Student: The target is an HPr family phosphocarrier protein from Clostridia: MVTEKFTVKNEQGLHMRPAGVLSKAAAKYPCEVKLNVGDKQINAKSIMMIIGGCIKCGMEVEVVCNGEQETECLAELKELFLSGFGE
The starting nanobody, numbered sequentially along its chain, is: QVQLVESGGGLVQAGGSLRLSCAASGFISIYAPMAWYRQAPGKEREWVAAIIVRNDRTRYADSVKGRFTISRDNAKNTVYLQMNSLKPEDTAVYYCNVLNISDDFDVDKYWGQGTQVTVSA

The two are predicted to dock like this:
């Protein structure tokens, strides 16, 4: 299991487009991928659950990858968080 | 098929400046971040800065904020990294990167071969 925390810097948070990019990237990997935001745990492979999480600009998100290819998965998601998912 | 070629590296004294270039060939999405990473000997590669093709929005690692400026020339499909006030700890191979994000949210990742930057004390 590998984890890393990121602060969301997208002005509109993880809305439709960032949520789509995040969920599709996570879905490429066989490992379990979760987002911890406050007391909530969100399935990162579901665009609907990410959007429903109402993740706003400035919030801290802990990405948790557990299983096969967990390290490669976290590395890709880190690149996306640092780049703002293209925003 | 995106190809990235970095140039502009070299040897410079501390306090000096260098400008890196990354020439891209192939299709780059308007959603793509183009970025600079660096890797010092014996260390993991670290993110330095990014620029978004769509709106030229920039992001910087804390360690370079205020000293480095990323910019882009859309007409030449080229990204630049202006590095000022260089320190010995900036010594690394600098890599250009594109996360080519499609309209359908697919991400294709491309790297250049790197350019060496050496900052002497």
């Amino acid at each position: 299991m590998v984890t890393e925390k990121f602060t969301v810097k997208n002005e509109q948070g993880l809305h439709m487009r960032p949520a789509g990019v995040l969920s599709k990237a996570a879905a490429k990997y066989p490992c379990e991928v979760k987002l911890n935001v406050g007391d909530k745990q969100i399935n990162a492979k579901s665009i609907m659950m990410i959007i429903g999480g109402c993740i706003k600009c400035g919030m801290e998100v802990e990405v948790v990858c557990n299983g096969e290819q967990e390290t490669e998965c976290l590395a890709e998601l880190k690149e996306l968080f640092l780049s703002g998912f293209g925003e | 098929q995106v190809q990235l070629v970095e140039s502009g590296g070299g040897l410079v004294q501390a306090g000096g400046s260098l400008r890196l270039s990354c020439a891209a060939s192939g299709f780059i999405s308007i959603y793509a971040p183009m970025a600079w990473y660096r890797q010092a000997p014996g260390k993991e590669r670290e993110w330095v800065a990014a620029i978004i093709v769509r709106n030229d929005r920039t992001r910087y690692a804390d360690s370079v904020k205020g000293r480095f400026t990323i910019s882009r020339d859309n007409a030449k499909n080229t990204v630049y990294l202006q590095m000022n006030s260089l320190k010995p700890e900036d010594t690394a191979v600098y890599y250009c990167n594109v996360l080519n994000i499609s309209d359908d949210f697919d991400v294709d990742k491309y790297w250049g071969q790197g350019t060496q930057v050496t900052v002497s004390a």

Tutor: Every structure and binding change here is computed by a model, not measured.

Student: What does A32S do in the binder's CDR1?

Tutor: The mutant ranks far worse, with no reliable pose. A32 has no steady target contact to lose, so the contacts leave this unexplained.

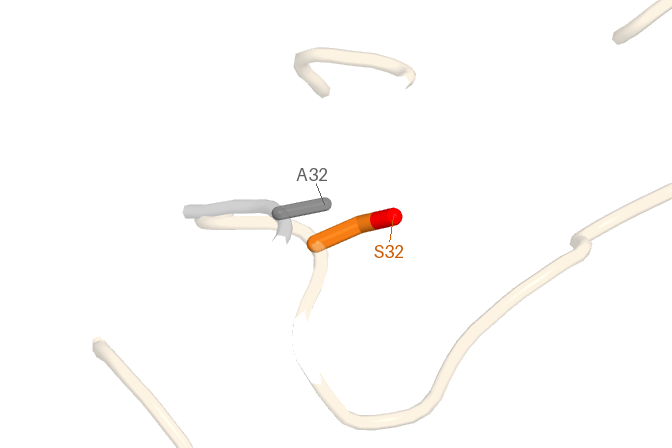
A32S laid onto the earlier pose, with no target residue close enough to draw; close-ups show old side chains gray, new ones orange and target residues blue. Dashes in these pictures mark polar contacts in a single prediction; the discussion ignores those that don't recur across predictions.

Student: What about I52T in CDR2, with N100Q and D104S in CDR3?

Tutor: The modelled interface improves, making this the incumbent. T52 keeps isoleucine's packing against target G86 and E87, S104 keeps the backbone hydrogen bond to target K24, and position 100 still has no steady contact. Binder P33 also reaches G86. No single mutation can take the credit.

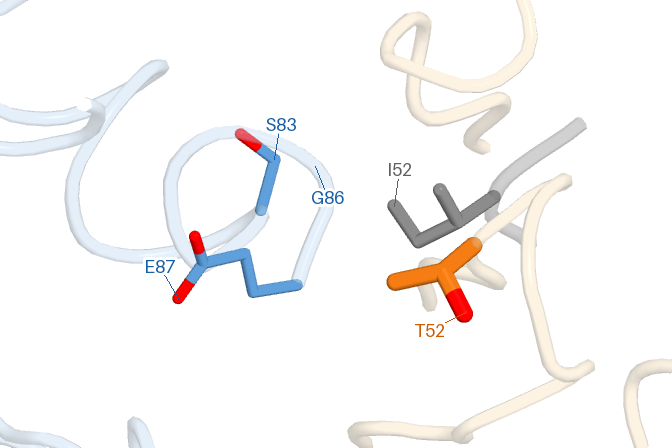
I52T beside target S83, G86 and E87.

Student: And D56G in CDR2?

Tutor: Predicted affinity is essentially unchanged, so the incumbent stays. Neither aspartate nor glycine steadily touches the target here.

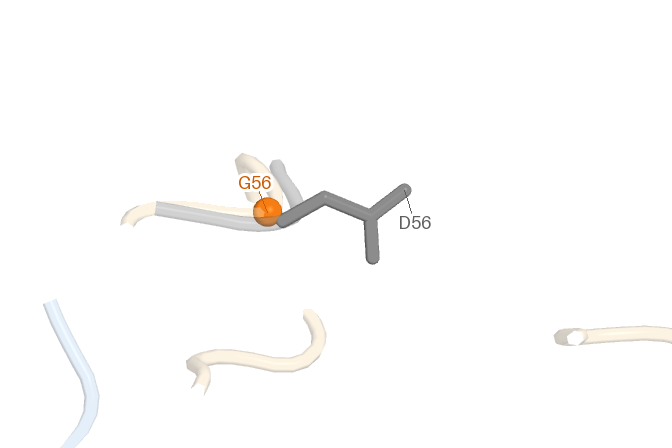
D56G, with no target residue close enough to draw.

Student: How do L99F, D103G and F105T fare together in CDR3?

Tutor: They greatly underperform in silico, leaving no dependable pose. In the incumbent, L99 rests against target E79 and L80, D103 grazes R17, and F105 covers R17, G20 and V21. Losing that aromatic ring could be costly, but its effect cannot be separated from the others.

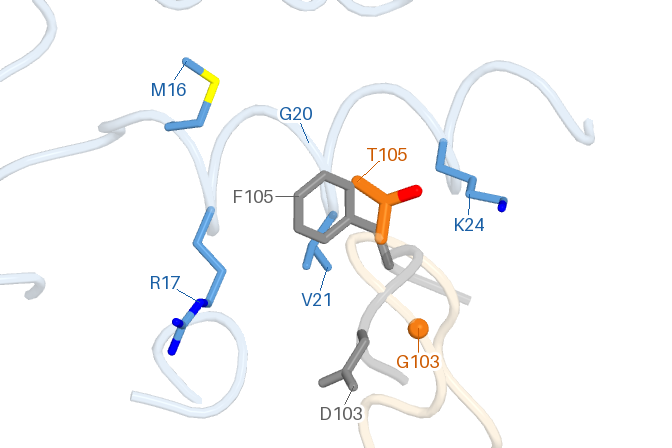
F105T and D103G near target M16, R17, G20, V21 and K24.

Student: What happens with R57G in CDR2?

Tutor: It is predicted to diminish binding sharply, and the model cannot place the binder confidently. R57 packs against target E11 and forms a salt bridge with it, neither of which a glycine side chain can supply.

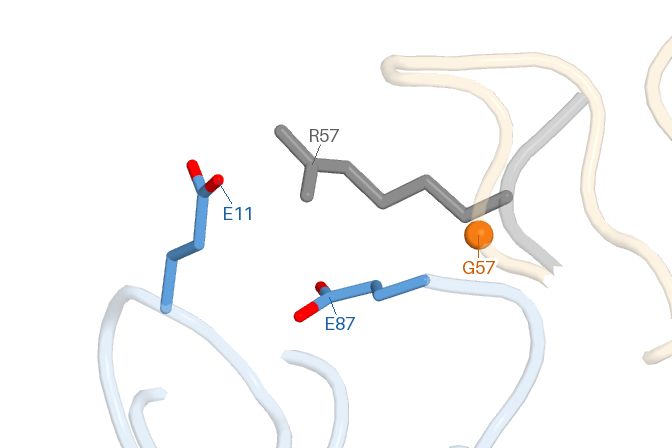
R57G laid onto the earlier pose, near target E11 and E87.

Student: And P33L in CDR1?

Tutor: The mutant ranks far worse. Leucine touches target S83 and G86 just as proline does, so the contacts do not explain it. Proline's compact, rigid ring may help shape the loop.

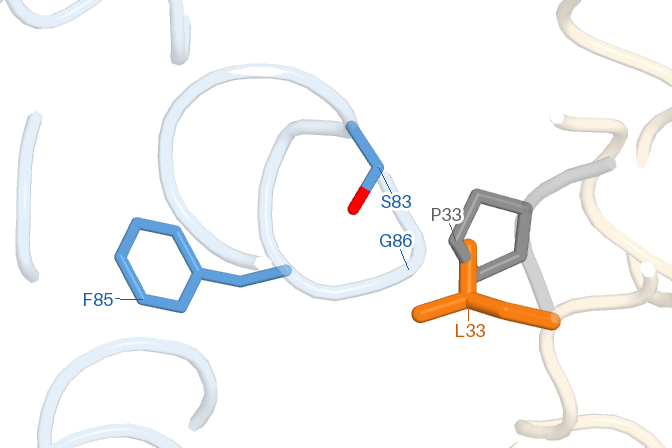
P33L beside target S83, F85 and G86.

Student: What does K109R do in CDR3?

Tutor: It is predicted to boost binding and joins the incumbent. Arginine retains lysine's salt bridge to target E79 and adds packing against E76. Its longer reach and broad charged tip probably suit this acidic helix.

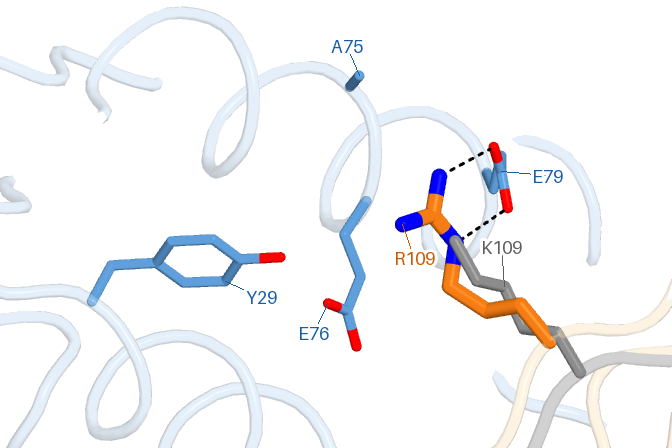
K109R near target Y29, A75, E76 and E79.

Student: Suppose we combine T52I, S104D and R109K?

Tutor: Predicted affinity is much lower. These reversions keep the contacts with target G86, E87, K24 and E79 but give up E76. Binder A50 also leaves target S83, L99 leaves L80, and R57 trades the K9 backbone for E11. The incumbent's three residues appear valuable as a set.

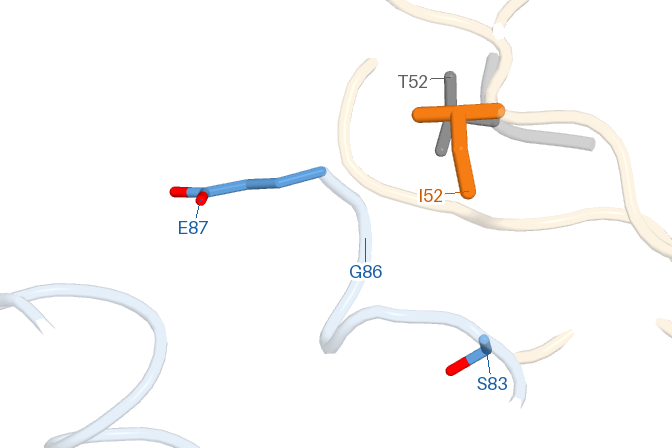
T52I beside target S83, G86 and E87.

Student: What about R109L?

Tutor: The modelled interface deteriorates severely, with no trustworthy pose. Leucine cannot replace the salt bridge to target E79, which suggests that hydrophobic bulk is no substitute for charge here.

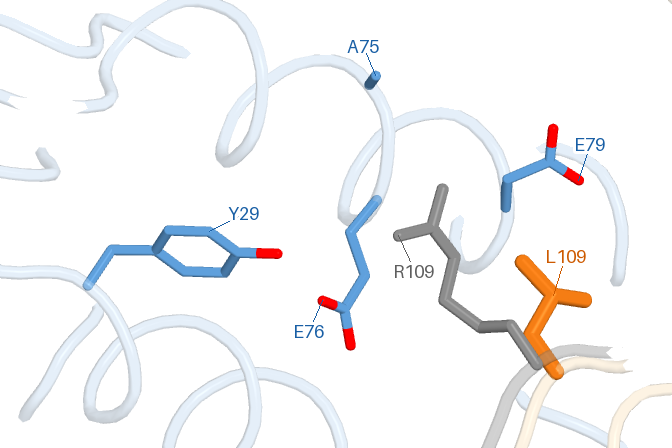
R109L near target Y29, A75, E76 and E79.

Student: How does R57G fare now that the incumbent carries R109?

Tutor: Again it ranks far worse. In this background R57 hydrogen-bonds to the backbone of target K9, while glycine makes no steady contact. Binder Y31 also loses target R17, and A50 and R59 lose S83, so R57 may help seat the wider interface.

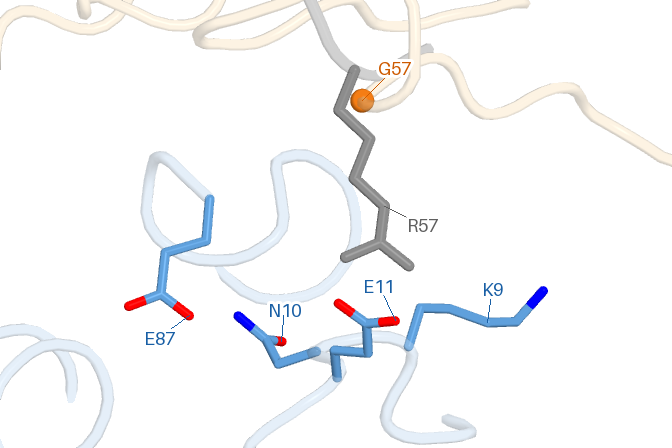
R57G near target K9, N10, E11 and E87.

Student: And A50T and R57Q in CDR2, together with L99I?

Tutor: That mutant underperforms in silico by a wide margin. T50 only brushes target L82 and S83, where alanine sat against S83. Q57 grazes K9 without the hydrogen bond, and I99 keeps E79 but loses L80. With all three sites loosened, none can be singled out.

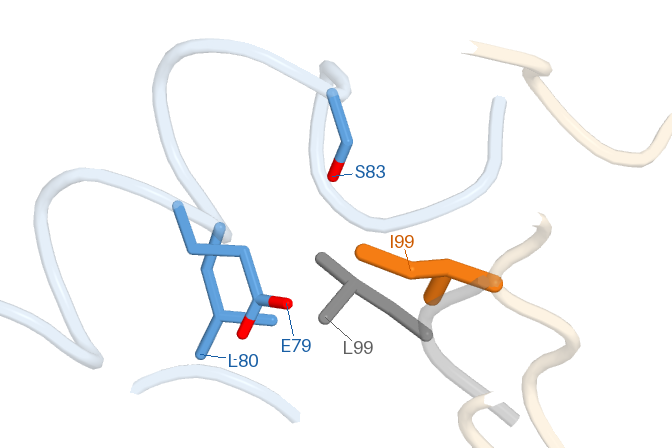
L99I beside target E79, L80 and S83.

Student: What does Y31R do in CDR1?

Tutor: Predicted affinity is far lower. Tyrosine lies against target R17, whereas arginine brings a like charge close to it. Repulsion may add to the cost of losing the ring, and some packing on target S83 and L80 disappears too.

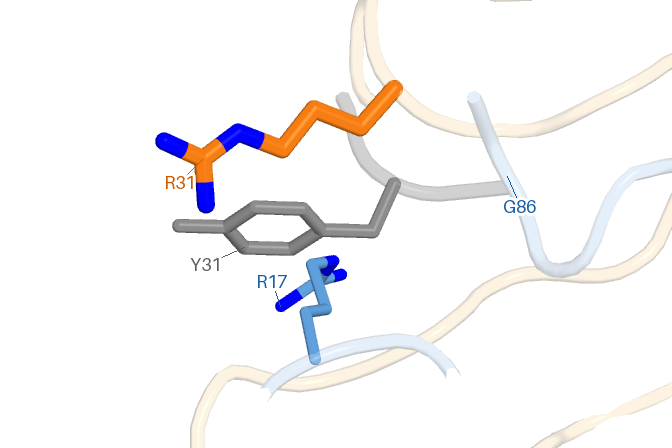
Y31R near target R17 and G86.

Student: And R109E?

Tutor: It ranks far worse, in a different pose. Position 109 leaves target E76 and E79 and instead hydrogen-bonds to H15 and the R17 backbone, near the like-charged E87. The acidic helix plausibly repels glutamate.

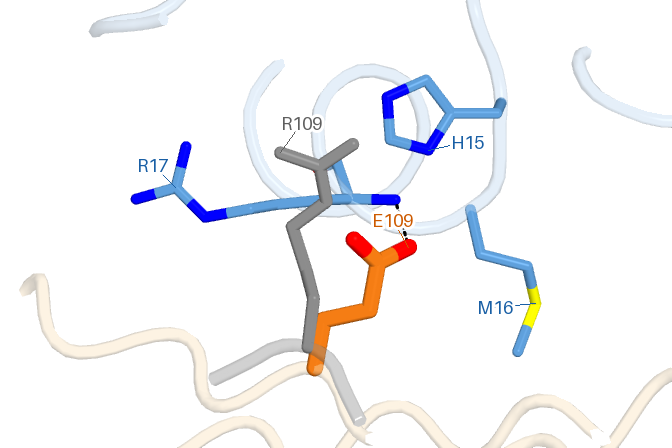
R109E near target H15, M16 and R17, with the old binder laid onto the new pose.

Student: How about Y31A?

Tutor: The modelled interface deteriorates markedly. Alanine loses the packing against target R17 and only skims G86. Since a neutral replacement also fares poorly, the missing ring probably matters regardless of charge repulsion.

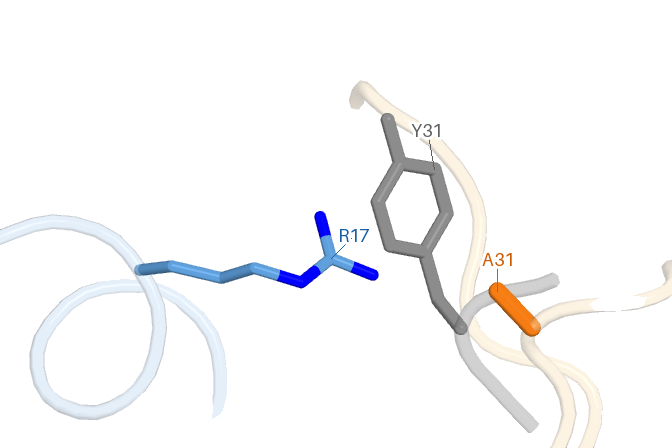
Y31A near target R17.

Student: What happens with L99S?

Tutor: It is predicted to diminish binding greatly, and the pose shifts. Small, polar serine leaves target E79 and L80 and merely grazes G86 and E87, while binder W47 comes away from target L82. Leucine's nonpolar bulk seems to hold the binder against this helix.

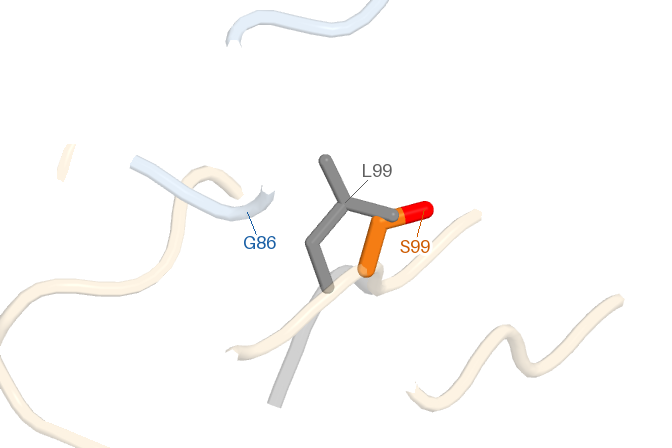
L99S near target G86, with the old binder laid onto the new pose.

Student: And Y31N with S102I and D106P in CDR3?

Tutor: The mutant ranks far worse and has no reliable pose. The incumbent's Y31 packs against target R17, S102 makes a backbone hydrogen bond to R17, and D106 forms a salt bridge with K24. The ring and the charge are both removed, and proline may distort the loop, but their separate costs are unknown.

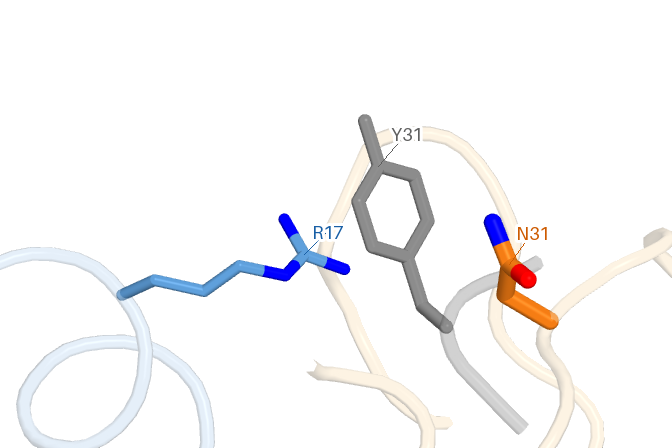
Y31N laid onto the earlier pose, near target R17.

Student: What does A32S do on the current incumbent?

Tutor: Predicted affinity is now much higher, and the mutation is kept. S32 has no steady target contact, but binder D103 gains a backbone hydrogen bond to target R17 while I101 loses F85. The effect is presumably indirect, and the contacts do not fully explain it. The same mutation ranks far worse on the starting sequence, so its value appears to depend on background.

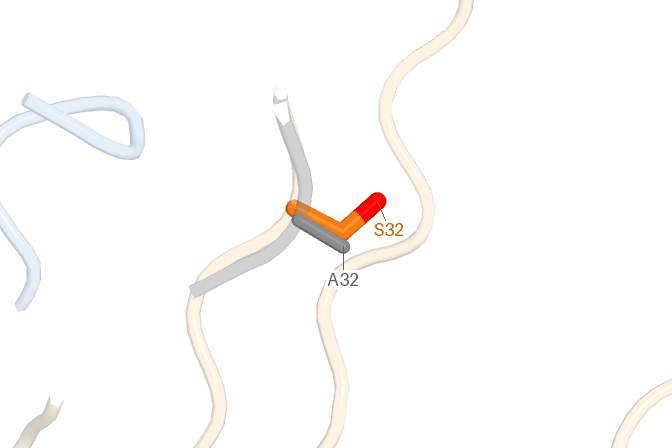
A32S, with no target residue close enough to draw.

Student: Which design is best overall?

Tutor: The one carrying A32S, I52T, N100Q, D104S and K109R. It ranks far better than the start, with a confidently predicted interface: QVQLVESGGGLVQAGGSLRLSCAASGFISIYSPMAWYRQAPGKEREWVAAITVRNDRTRYADSVKGRFTISRDNAKNTVYLQMNSLKPEDTAVYYCNVLQISDSFDVDRYWGQGTQVTVSA

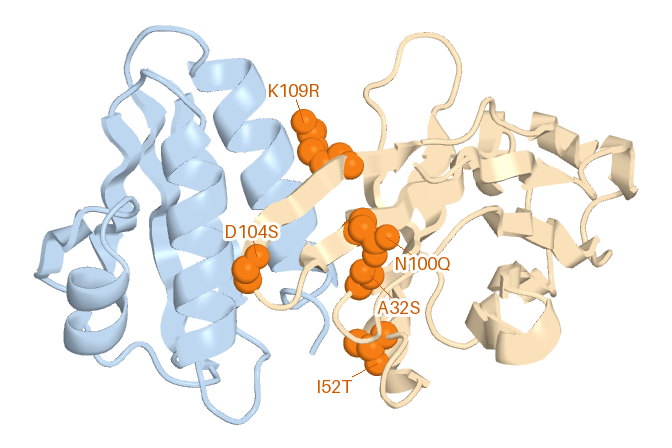
The final complex, with the target pale blue, the binder pale orange and side chains that differ from the start as orange spheres.

Student: So what does this target want from a binder?

Tutor: The predictions favor a positive charge at binder 109, preferably arginine, facing target E76 and E79, and leucine at 99 against E79 and L80. They also favor an aromatic tyrosine at 31 against target R17, proline at 33 by S83 and G86, and arginine at 57 reaching the K9 to E11 loop.

The best model further sets binder F105 against target R17, G20, V21 and K24, and acidic D106 against K24, though neither is tested alone. T52, Q100 and S104 are supported only as a group, and S32 only in that background with R109.

The predictions argue against leucine or a negative charge at 109, glycine at 57, serine at 99, leucine at 33, and giving up the ring at 31, whether for a small side chain or a positive one.